Interviewer: One glutamate on a target helix takes hydrogen bonds from several residues of the starting nanobody's CDR2 loop. The target is an HTH dtxR-type domain-containing protein, and both chains are numbered sequentially, without antibody numbering.

Target: MADAQKPLTPSAIKYLLTLLELCQKDAGARCMDIAEQLRVTKPSVHSMIENLCAAGLAEKKKYGTVFLTPEGRMQAERYAVCCSLLRGRMQQTLGLNEEDARSAACAVLAQLPDAVPQMMERLSRGY

Starting nanobody: EVQLVESGGGVVQPGGSLRLSCVASRISGSWNYMAWYRQTPGNQRDWLATISYYGVKYYADSVKGRFTVSRDNAKNTVYLQMNSLRPEDTALYYCRDLDGDYWGQGTLVTVSS

Backbone model:
Amino acid sequence: MADAQKPLTPSAIKYLLTLLELCQKDAGARCMDIAEQLRVTKPSVHSMIENLCAAGLAEKKKYGTVFLTPEGRMQAERYAVCCSLLRGRMQQTLGLNEEDARSAACAVLAQLPDAVPQMMERLSRGY
Amino acid sequence: EVQLVESGGGVVQPGGSLRLSCVASRISGSWNYMAWYRQTPGNQRDWLATISYYGVKYYADSVKGRFTVSRDNAKNTVYLQMNSLRPEDTALYYCRDLDGDYWGQGTLVTVSS
């Protein structure tokens, strides 16, 4: 693993967060499930998965199942904690259902990854 | 339903150390993102630290360098190692599961000479 991290694109962040959610400890994610959740085409999923594999963040297994590598899980979690907090505020404040709140929080973080440190502090306060 | 139980609180001298534990005593599956907070009477709970399932850690500036969060996923347990304790660290300490917003009952830490 390189010691310097390339900035991830908004699309890559969305895929990492989706993979983290779909991949259980013992199960991988199928490309069709990724495509359905992100509302994108299967060819787009295949293309991005190849990019994530080349970056060492994902790997493909037999039967088209995709897993996050250890580095891919760590990268995804850099955004996922903040995403969980933001999703909660969207449900509480905006009344969004769970699916819409997750989608909206993912979109915000994907577009504003540099705001994660400030958002973590603010979203964690006041209980 | 998730039930969180904190332990390890007690009385300690300034400069001392304590290790808090937070264990889930019921259904697994929602311990992905766990946090520690503390509360003094009449105040809101202050965030201290958060740890993800795979070990990404965040700390409030007030405790960075003194407190360390860790976890043992096989035991469904999260820890808070508190070093160089000060009287202002006296508080009721809670763990929180960020998914679903579950809280434990708290464990009391008293730092006094």

How do they meet?

Designer: CDR2 surrounds that glutamate, the target's Glu77, while the framework and CDR3 hold its terminal Tyr127. All structures and outcomes here are computed, not measured.

Interviewer: Trial 1 is Y33F+V56E+Y58A+R96Q. What do the old residues touch?

Designer: On the target, Tyr33 contacts Ala80, Val81 and Ser84; Val56 contacts Met74, Glu77 and Arg78; Tyr58 contacts Arg78, Val81 and Met120; and Arg96 hydrogen-bonds to Tyr127. Predicted affinity decreases sharply, with no reliable pose. Lost packing and an acid beside Glu77 are plausible causes.

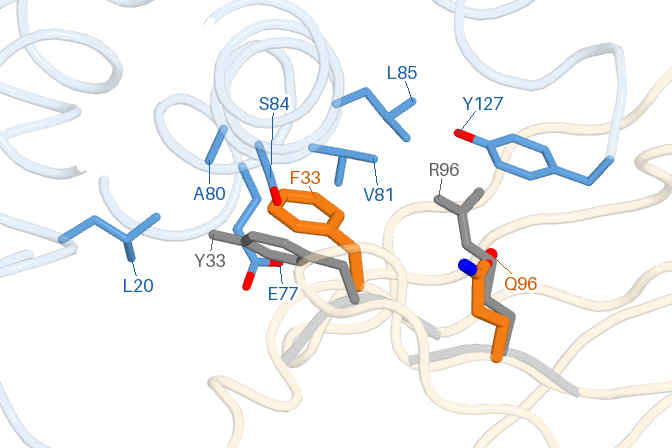
Y33F+R96Q laid onto the earlier pose near Val81 and Tyr127, with old side chains gray, new ones orange and target residues blue. Each close-up shows one of several predicted models, with close polar atoms joined by dashes; only those that persist from model to model count as bonds in the text.

Interviewer: And Y53L+Y58I?

Designer: The binder's Tyr53 bonds through its backbone to the target's Glu77, and Tyr58 packs on Val81 and Met120. This variant is far less likely to bind, by the model, and has no dependable placement. Isoleucine may replace a flat ring poorly.

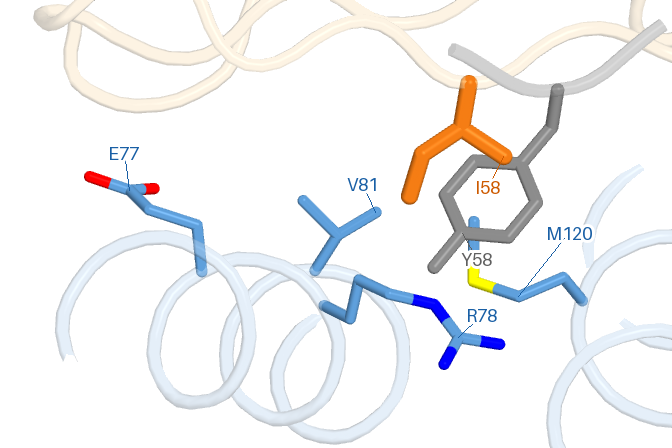
Y58I beside the target's Arg78, Val81 and Met120.

Interviewer: What about S52G+Y53L+Y54V+D99Q?

Designer: The first three positions hydrogen-bond to the target's Glu77, while Asp99 bonds to its Ser84 and forms a salt bridge with Arg87. Predicted affinity is essentially unchanged. The salt bridge goes, but the binder's Gly55 and Val56 add backbone bonds to Glu77, perhaps compensating. Leu53 is tolerated here, pointing suspicion at Y58I in trial 2.

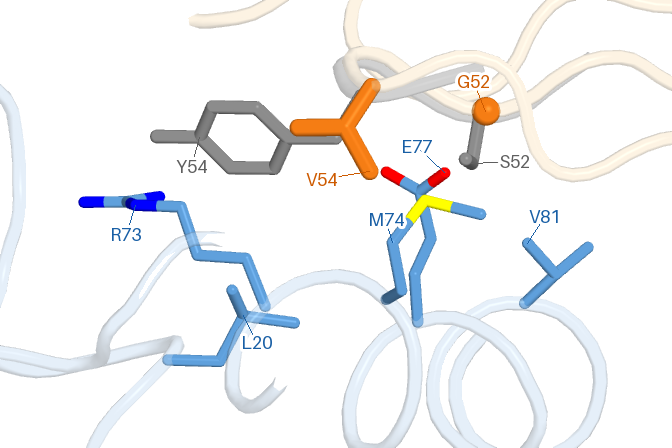
Y54V+S52G near the target's Arg73, Met74 and Glu77.

Interviewer: Next is S52A+Y58A.

Designer: The binder's Ser52 bonds to the target's Glu77, and Tyr58 bonds to the backbone of Arg78 besides packing. The pair is predicted to destabilize the complex. Ala52 still touches Glu77, but Ala58 only grazes Met120, and new contacts from the binder's Thr50 and Val56 apparently cannot replace the ring.

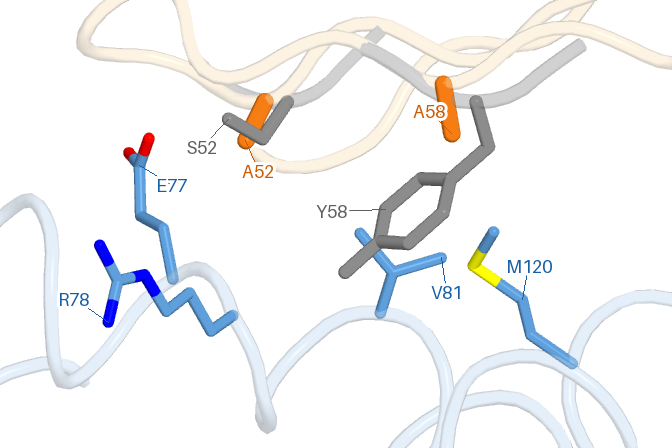
Y58A+S52A by the target's Glu77, Val81 and Met120.

Interviewer: How does Y33F+V56G fare?

Designer: The binder's Tyr33 covers the target's Ala80, Val81 and Ser84, and Val56 rests against Met74, Glu77 and Arg78. Predicted affinity drops steeply, and no convincing pose emerges. Glycine may sacrifice packing and loosen the loop.

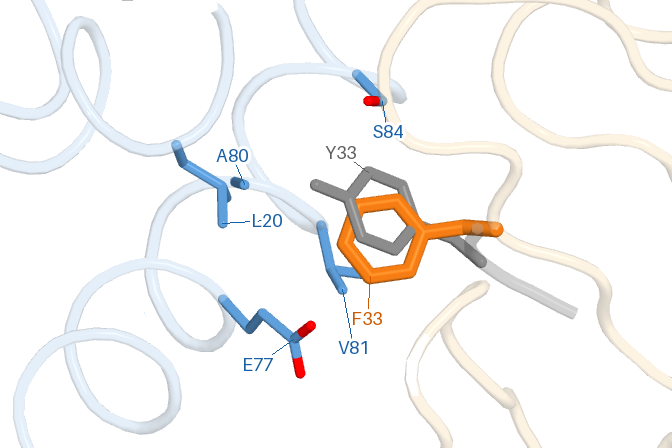
Y33F facing the target's Ala80, Val81 and Ser84.

Interviewer: And Y58F+D99N?

Designer: These remove Tyr58's bond to the target's Arg78 backbone and Asp99's charge opposite Arg87. The pair is predicted to stabilize the complex and becomes the best design so far. Phe58 still packs on the target's Val81 and Met120, while Asn99 has no lasting contact. A plain ring may suit that greasy patch, though neither change is isolated.

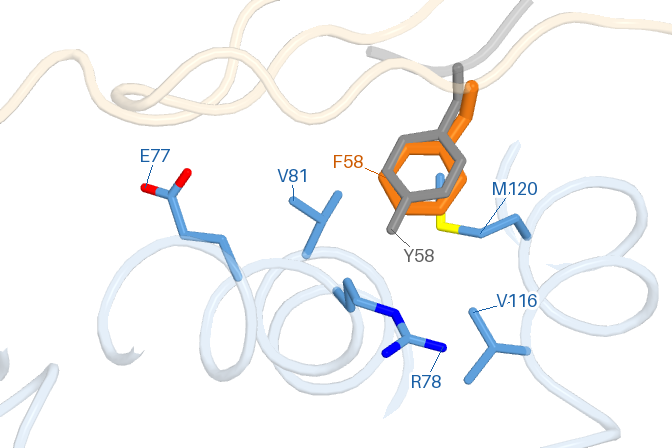
Y58F against the target's Arg78, Val81 and Met120.

Interviewer: Building on that, Y33N+Y53R?

Designer: The binder's Tyr33 lies over the target's Ala80 and Val81, and Tyr53's backbone holds Glu77. By the model, binding becomes much less likely, with no trustworthy pose. Small, polar asparagine probably covers that nonpolar surface badly.

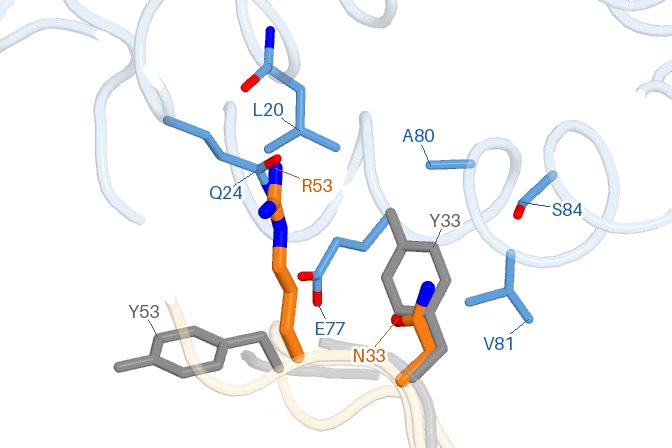
Y33N+Y53R laid onto the earlier pose near the target's Gln24, Glu77 and Val81.

Interviewer: What about S30T+Y33F?

Designer: The binder's Ser30 has no stable contact, and Tyr33 sits on that same helix face. Predicted affinity holds level, so neither change is kept. Thr30 brushes the target's Gln24, and Phe33 keeps the packing and adds Glu77. The hydroxyl seems dispensable, which implicates V56G in trial 5.

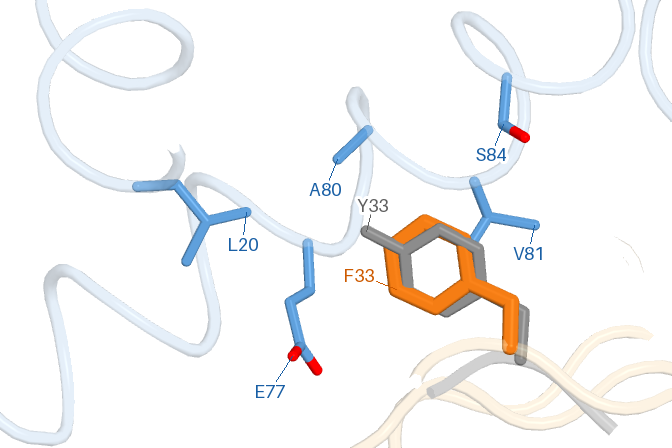
Y33F among the target's Glu77, Ala80, Val81 and Ser84.

Interviewer: Trial 9 is W31H+S52G+V56A+K57T.

Designer: The binder's Trp31 and Lys57 make no consistent contact, while Ser52 and Val56 both touch the target's Glu77. Predicted affinity increases, making this the best design so far. His31 reaches the target's Gln24, Tyr54 gains Leu20, and Gly55 and Ala56 form backbone bonds to Glu77. Smaller side chains may let the loop close around the carboxylate, but no single change can claim credit.

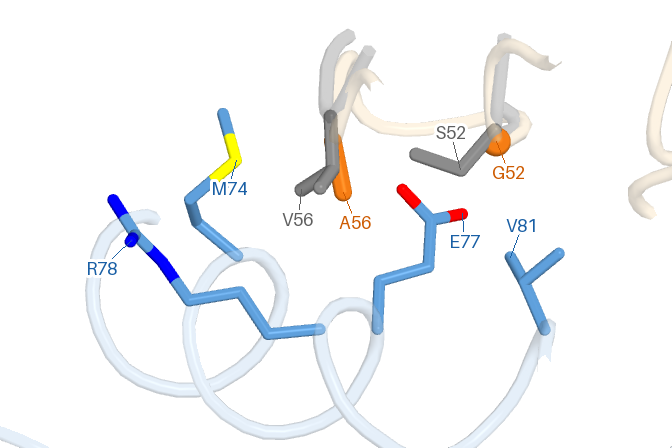
V56A+S52G around the target's Glu77, Arg78 and Val81.

Interviewer: From there, H31K+G52D+F58L+R96P?

Designer: On the target, His31 touches Gln24, Gly52 skims Glu77 and Val81, Phe58 covers Arg78, Val81 and Met120, and Arg96 holds Tyr127. The set is predicted to destabilize the complex severely, leaving the pose uncertain. Aspartate could repel Glu77, leucine lacks the ring, and proline may distort CDR3.

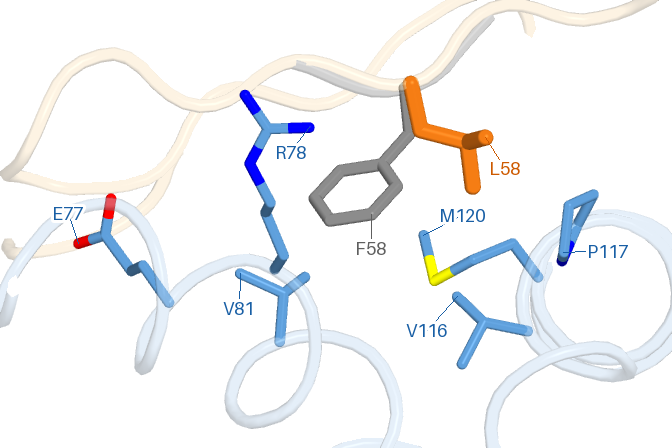
F58L laid onto the earlier pose by the target's Arg78, Val81 and Met120.

Interviewer: And H31Y+T50V+Y54F+A56D?

Designer: On the target, His31 meets Gln24, Thr50 meets Met120, Tyr54 spans Leu20, Arg73 and Glu77, and Ala56 touches Glu77 and Arg78. Predicted affinity decreases greatly, without a credible pose. Another acid beside Glu77 is one suspect.

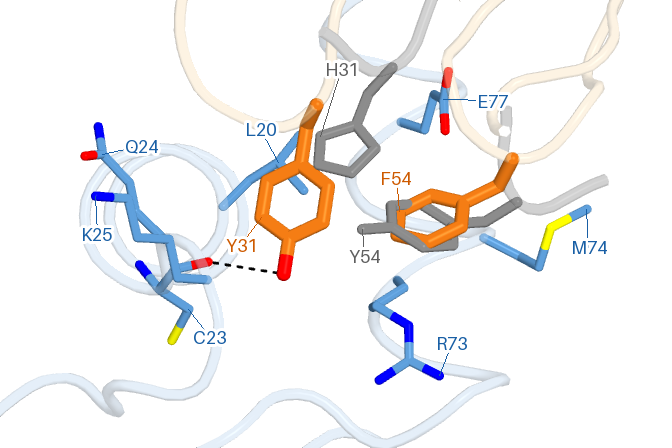
Y54F+H31Y near the target's Leu20, Gln24 and Arg73.

Interviewer: What about G52S+G55S+F58V+Y59E?

Designer: Both binder glycines adjoin the target's Glu77, Phe58 covers Val81 and Met120, and Tyr59 grazes Glu121. The model finds this far less likely to bind and cannot place it securely. Serine at 52 is present in the starting design, so losing the ring or altering the Gly55 turn seems likelier to matter.

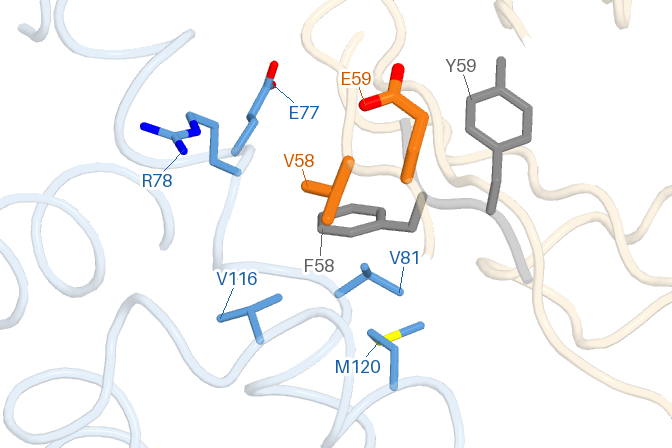
F58V+Y59E near the target's Arg78, Val81 and Met120.

Interviewer: Next, Y33F+Y53V+Y54F+F58G.

Designer: The binder's three tyrosines all contact the target's Glu77, and Phe58 lies on Val81 and Met120. Heavy destabilization is predicted, with no settled pose. Since Phe33 is tolerated in trial 8, I suspect the emptied position 58, without excluding the other changes.

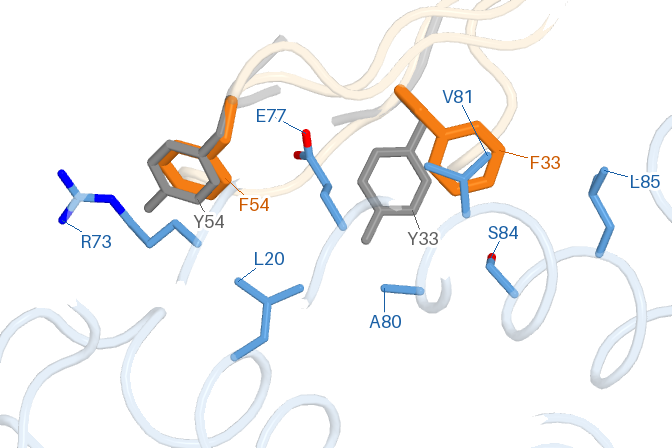
Y33F+Y54F laid onto the earlier pose by the target's Leu20, Glu77 and Val81.

Interviewer: And G52K+R96V?

Designer: The binder's Gly52 sits close to the target's Glu77 and Val81, while Arg96 bonds to and packs against Tyr127. Predicted affinity falls sharply, and the pose is unresolved. Lysine may be too bulky despite its complementary charge, and valine cannot supply arginine's hydrogen bond.

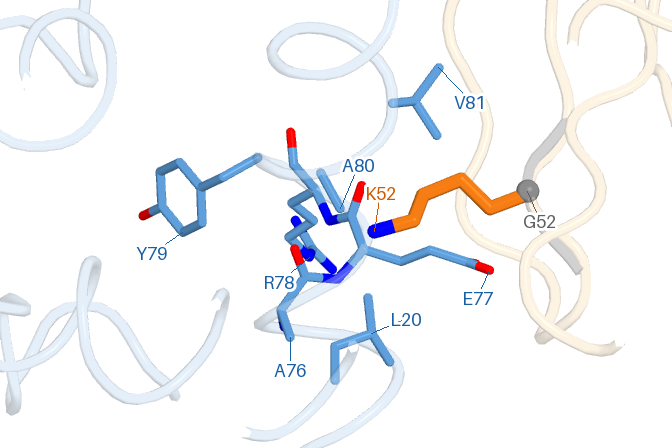
G52K laid onto the earlier pose amid the target's Glu77, Ala80 and Val81.

Interviewer: How about S28I+G29S?

Designer: Neither CDR1 residue keeps contact with the target. Binding is about equally likely, by the model, and the pair is not adopted. The replacements also stay clear, presumably explaining the indifference.

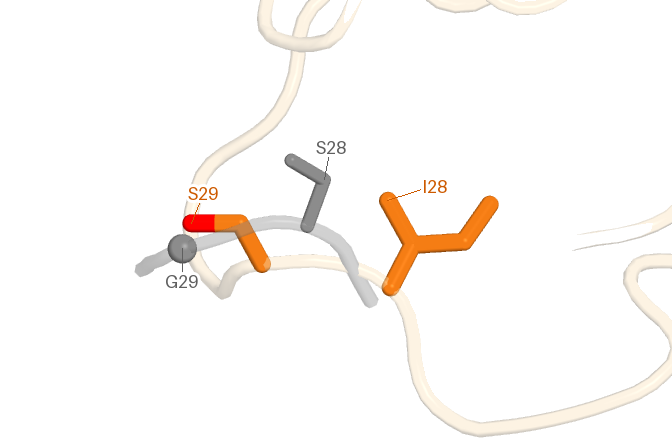
S28I+G29S, with no target residue close enough to draw.

Interviewer: And Y54G+F58L?

Designer: The binder's Tyr54 packs against the target's Leu20, Arg73 and Glu77, and Phe58 against Arg78, Val81 and Met120. Predicted affinity decreases drastically, with no firm pose. Both rings go, but valine is tolerated at 54 in trial 3, whereas every nonaromatic residue at 58 accompanies a loss.

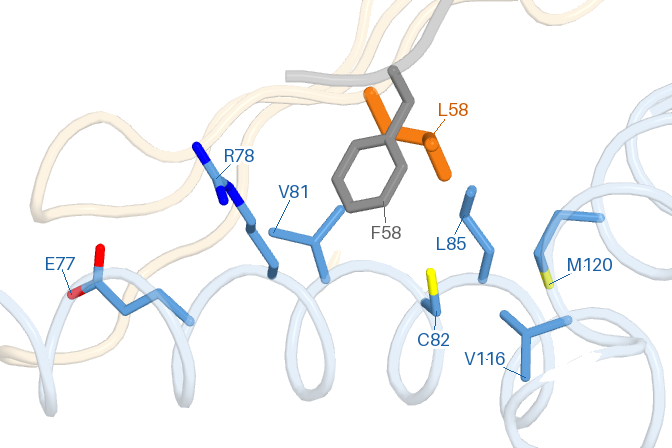
F58L beside the target's Arg78, Val81 and Met120.

Interviewer: What happens with Y33V+A56Y?

Designer: The binder's Tyr33 covers the target's Glu77, Ala80, Val81 and Ser84, and Ala56 nestles by Glu77 and Arg78. The variant is less likely to bind, by the model. The pose shifts: Val33 touches the target's Val81 and Leu85, and Tyr56 reaches Met120 but loses its backbone bond to Glu77. Contacts with the target's Gln24 and Gly126 vanish, and new ones elsewhere apparently fail to compensate.

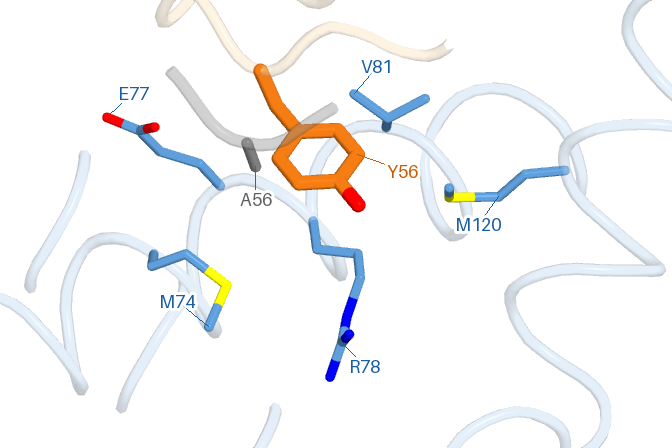
A56Y near the target's Glu77, Arg78, Val81 and Met120.

Interviewer: And A56G+R96M?

Designer: The binder's Ala56 packs on the target's Glu77 and Arg78, and Arg96 hydrogen-bonds to Tyr127. This is predicted to destabilize the complex. Gly56 keeps its backbone bond without the packing, Met96 only packs on Tyr127, and the binder's Arg45 loses its backbone bond to that tyrosine. Both anchors probably loosen.

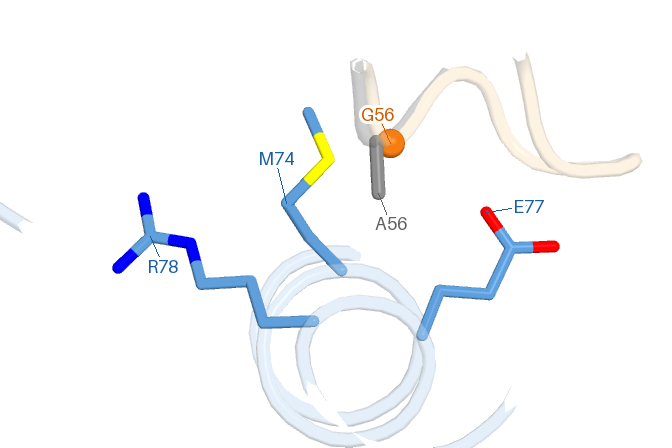
A56G beside the target's Met74, Glu77 and Arg78.

Interviewer: Which design comes out best overall?

Designer: The one from trial 9, carrying W31H+S52G+V56A+K57T+Y58F+D99N. Its predicted affinity is far higher than at the start, and its modelled interface is confident.

Final nanobody: EVQLVESGGGVVQPGGSLRLSCVASRISGSHNYMAWYRQTPGNQRDWLATIGYYGATFYADSVKGRFTVSRDNAKNTVYLQMNSLRPEDTALYYCRDLNGDYWGQGTLVTVSS

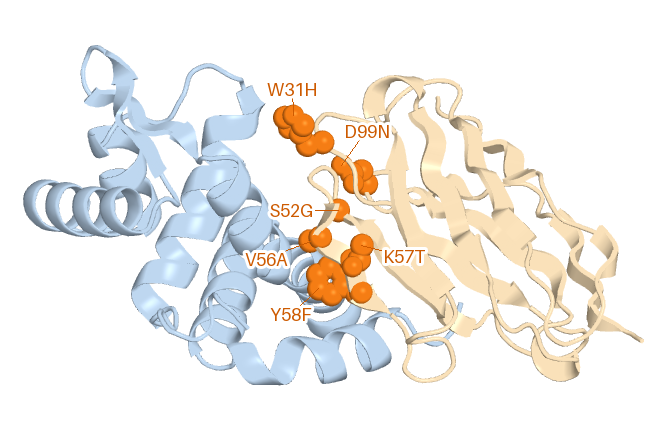
The final complex, target pale blue and binder pale orange, with side chains differing from the start as orange spheres.

Interviewer: What does this target want from a binder?

Designer: The predictions favor backbone hydrogen bonds from binder positions 53 to 56 around the target's Glu77, with glycine at 52 and 55 and alanine at 56. They favor aromatic rings over the target's Val81: phenylalanine at 58, and tyrosine or phenylalanine at 33. The target's Tyr127 is best held by the binder's Arg96, alongside framework Tyr37, Arg45 and Trp103. The salt bridge from binder position 99 appears dispensable.

They disfavor losing either ring, replacing Arg96, acids or bulk at 52 and 56, and glycine at 56. Because changes always come in groups, these preferences are inferences, and real binding remains unknown.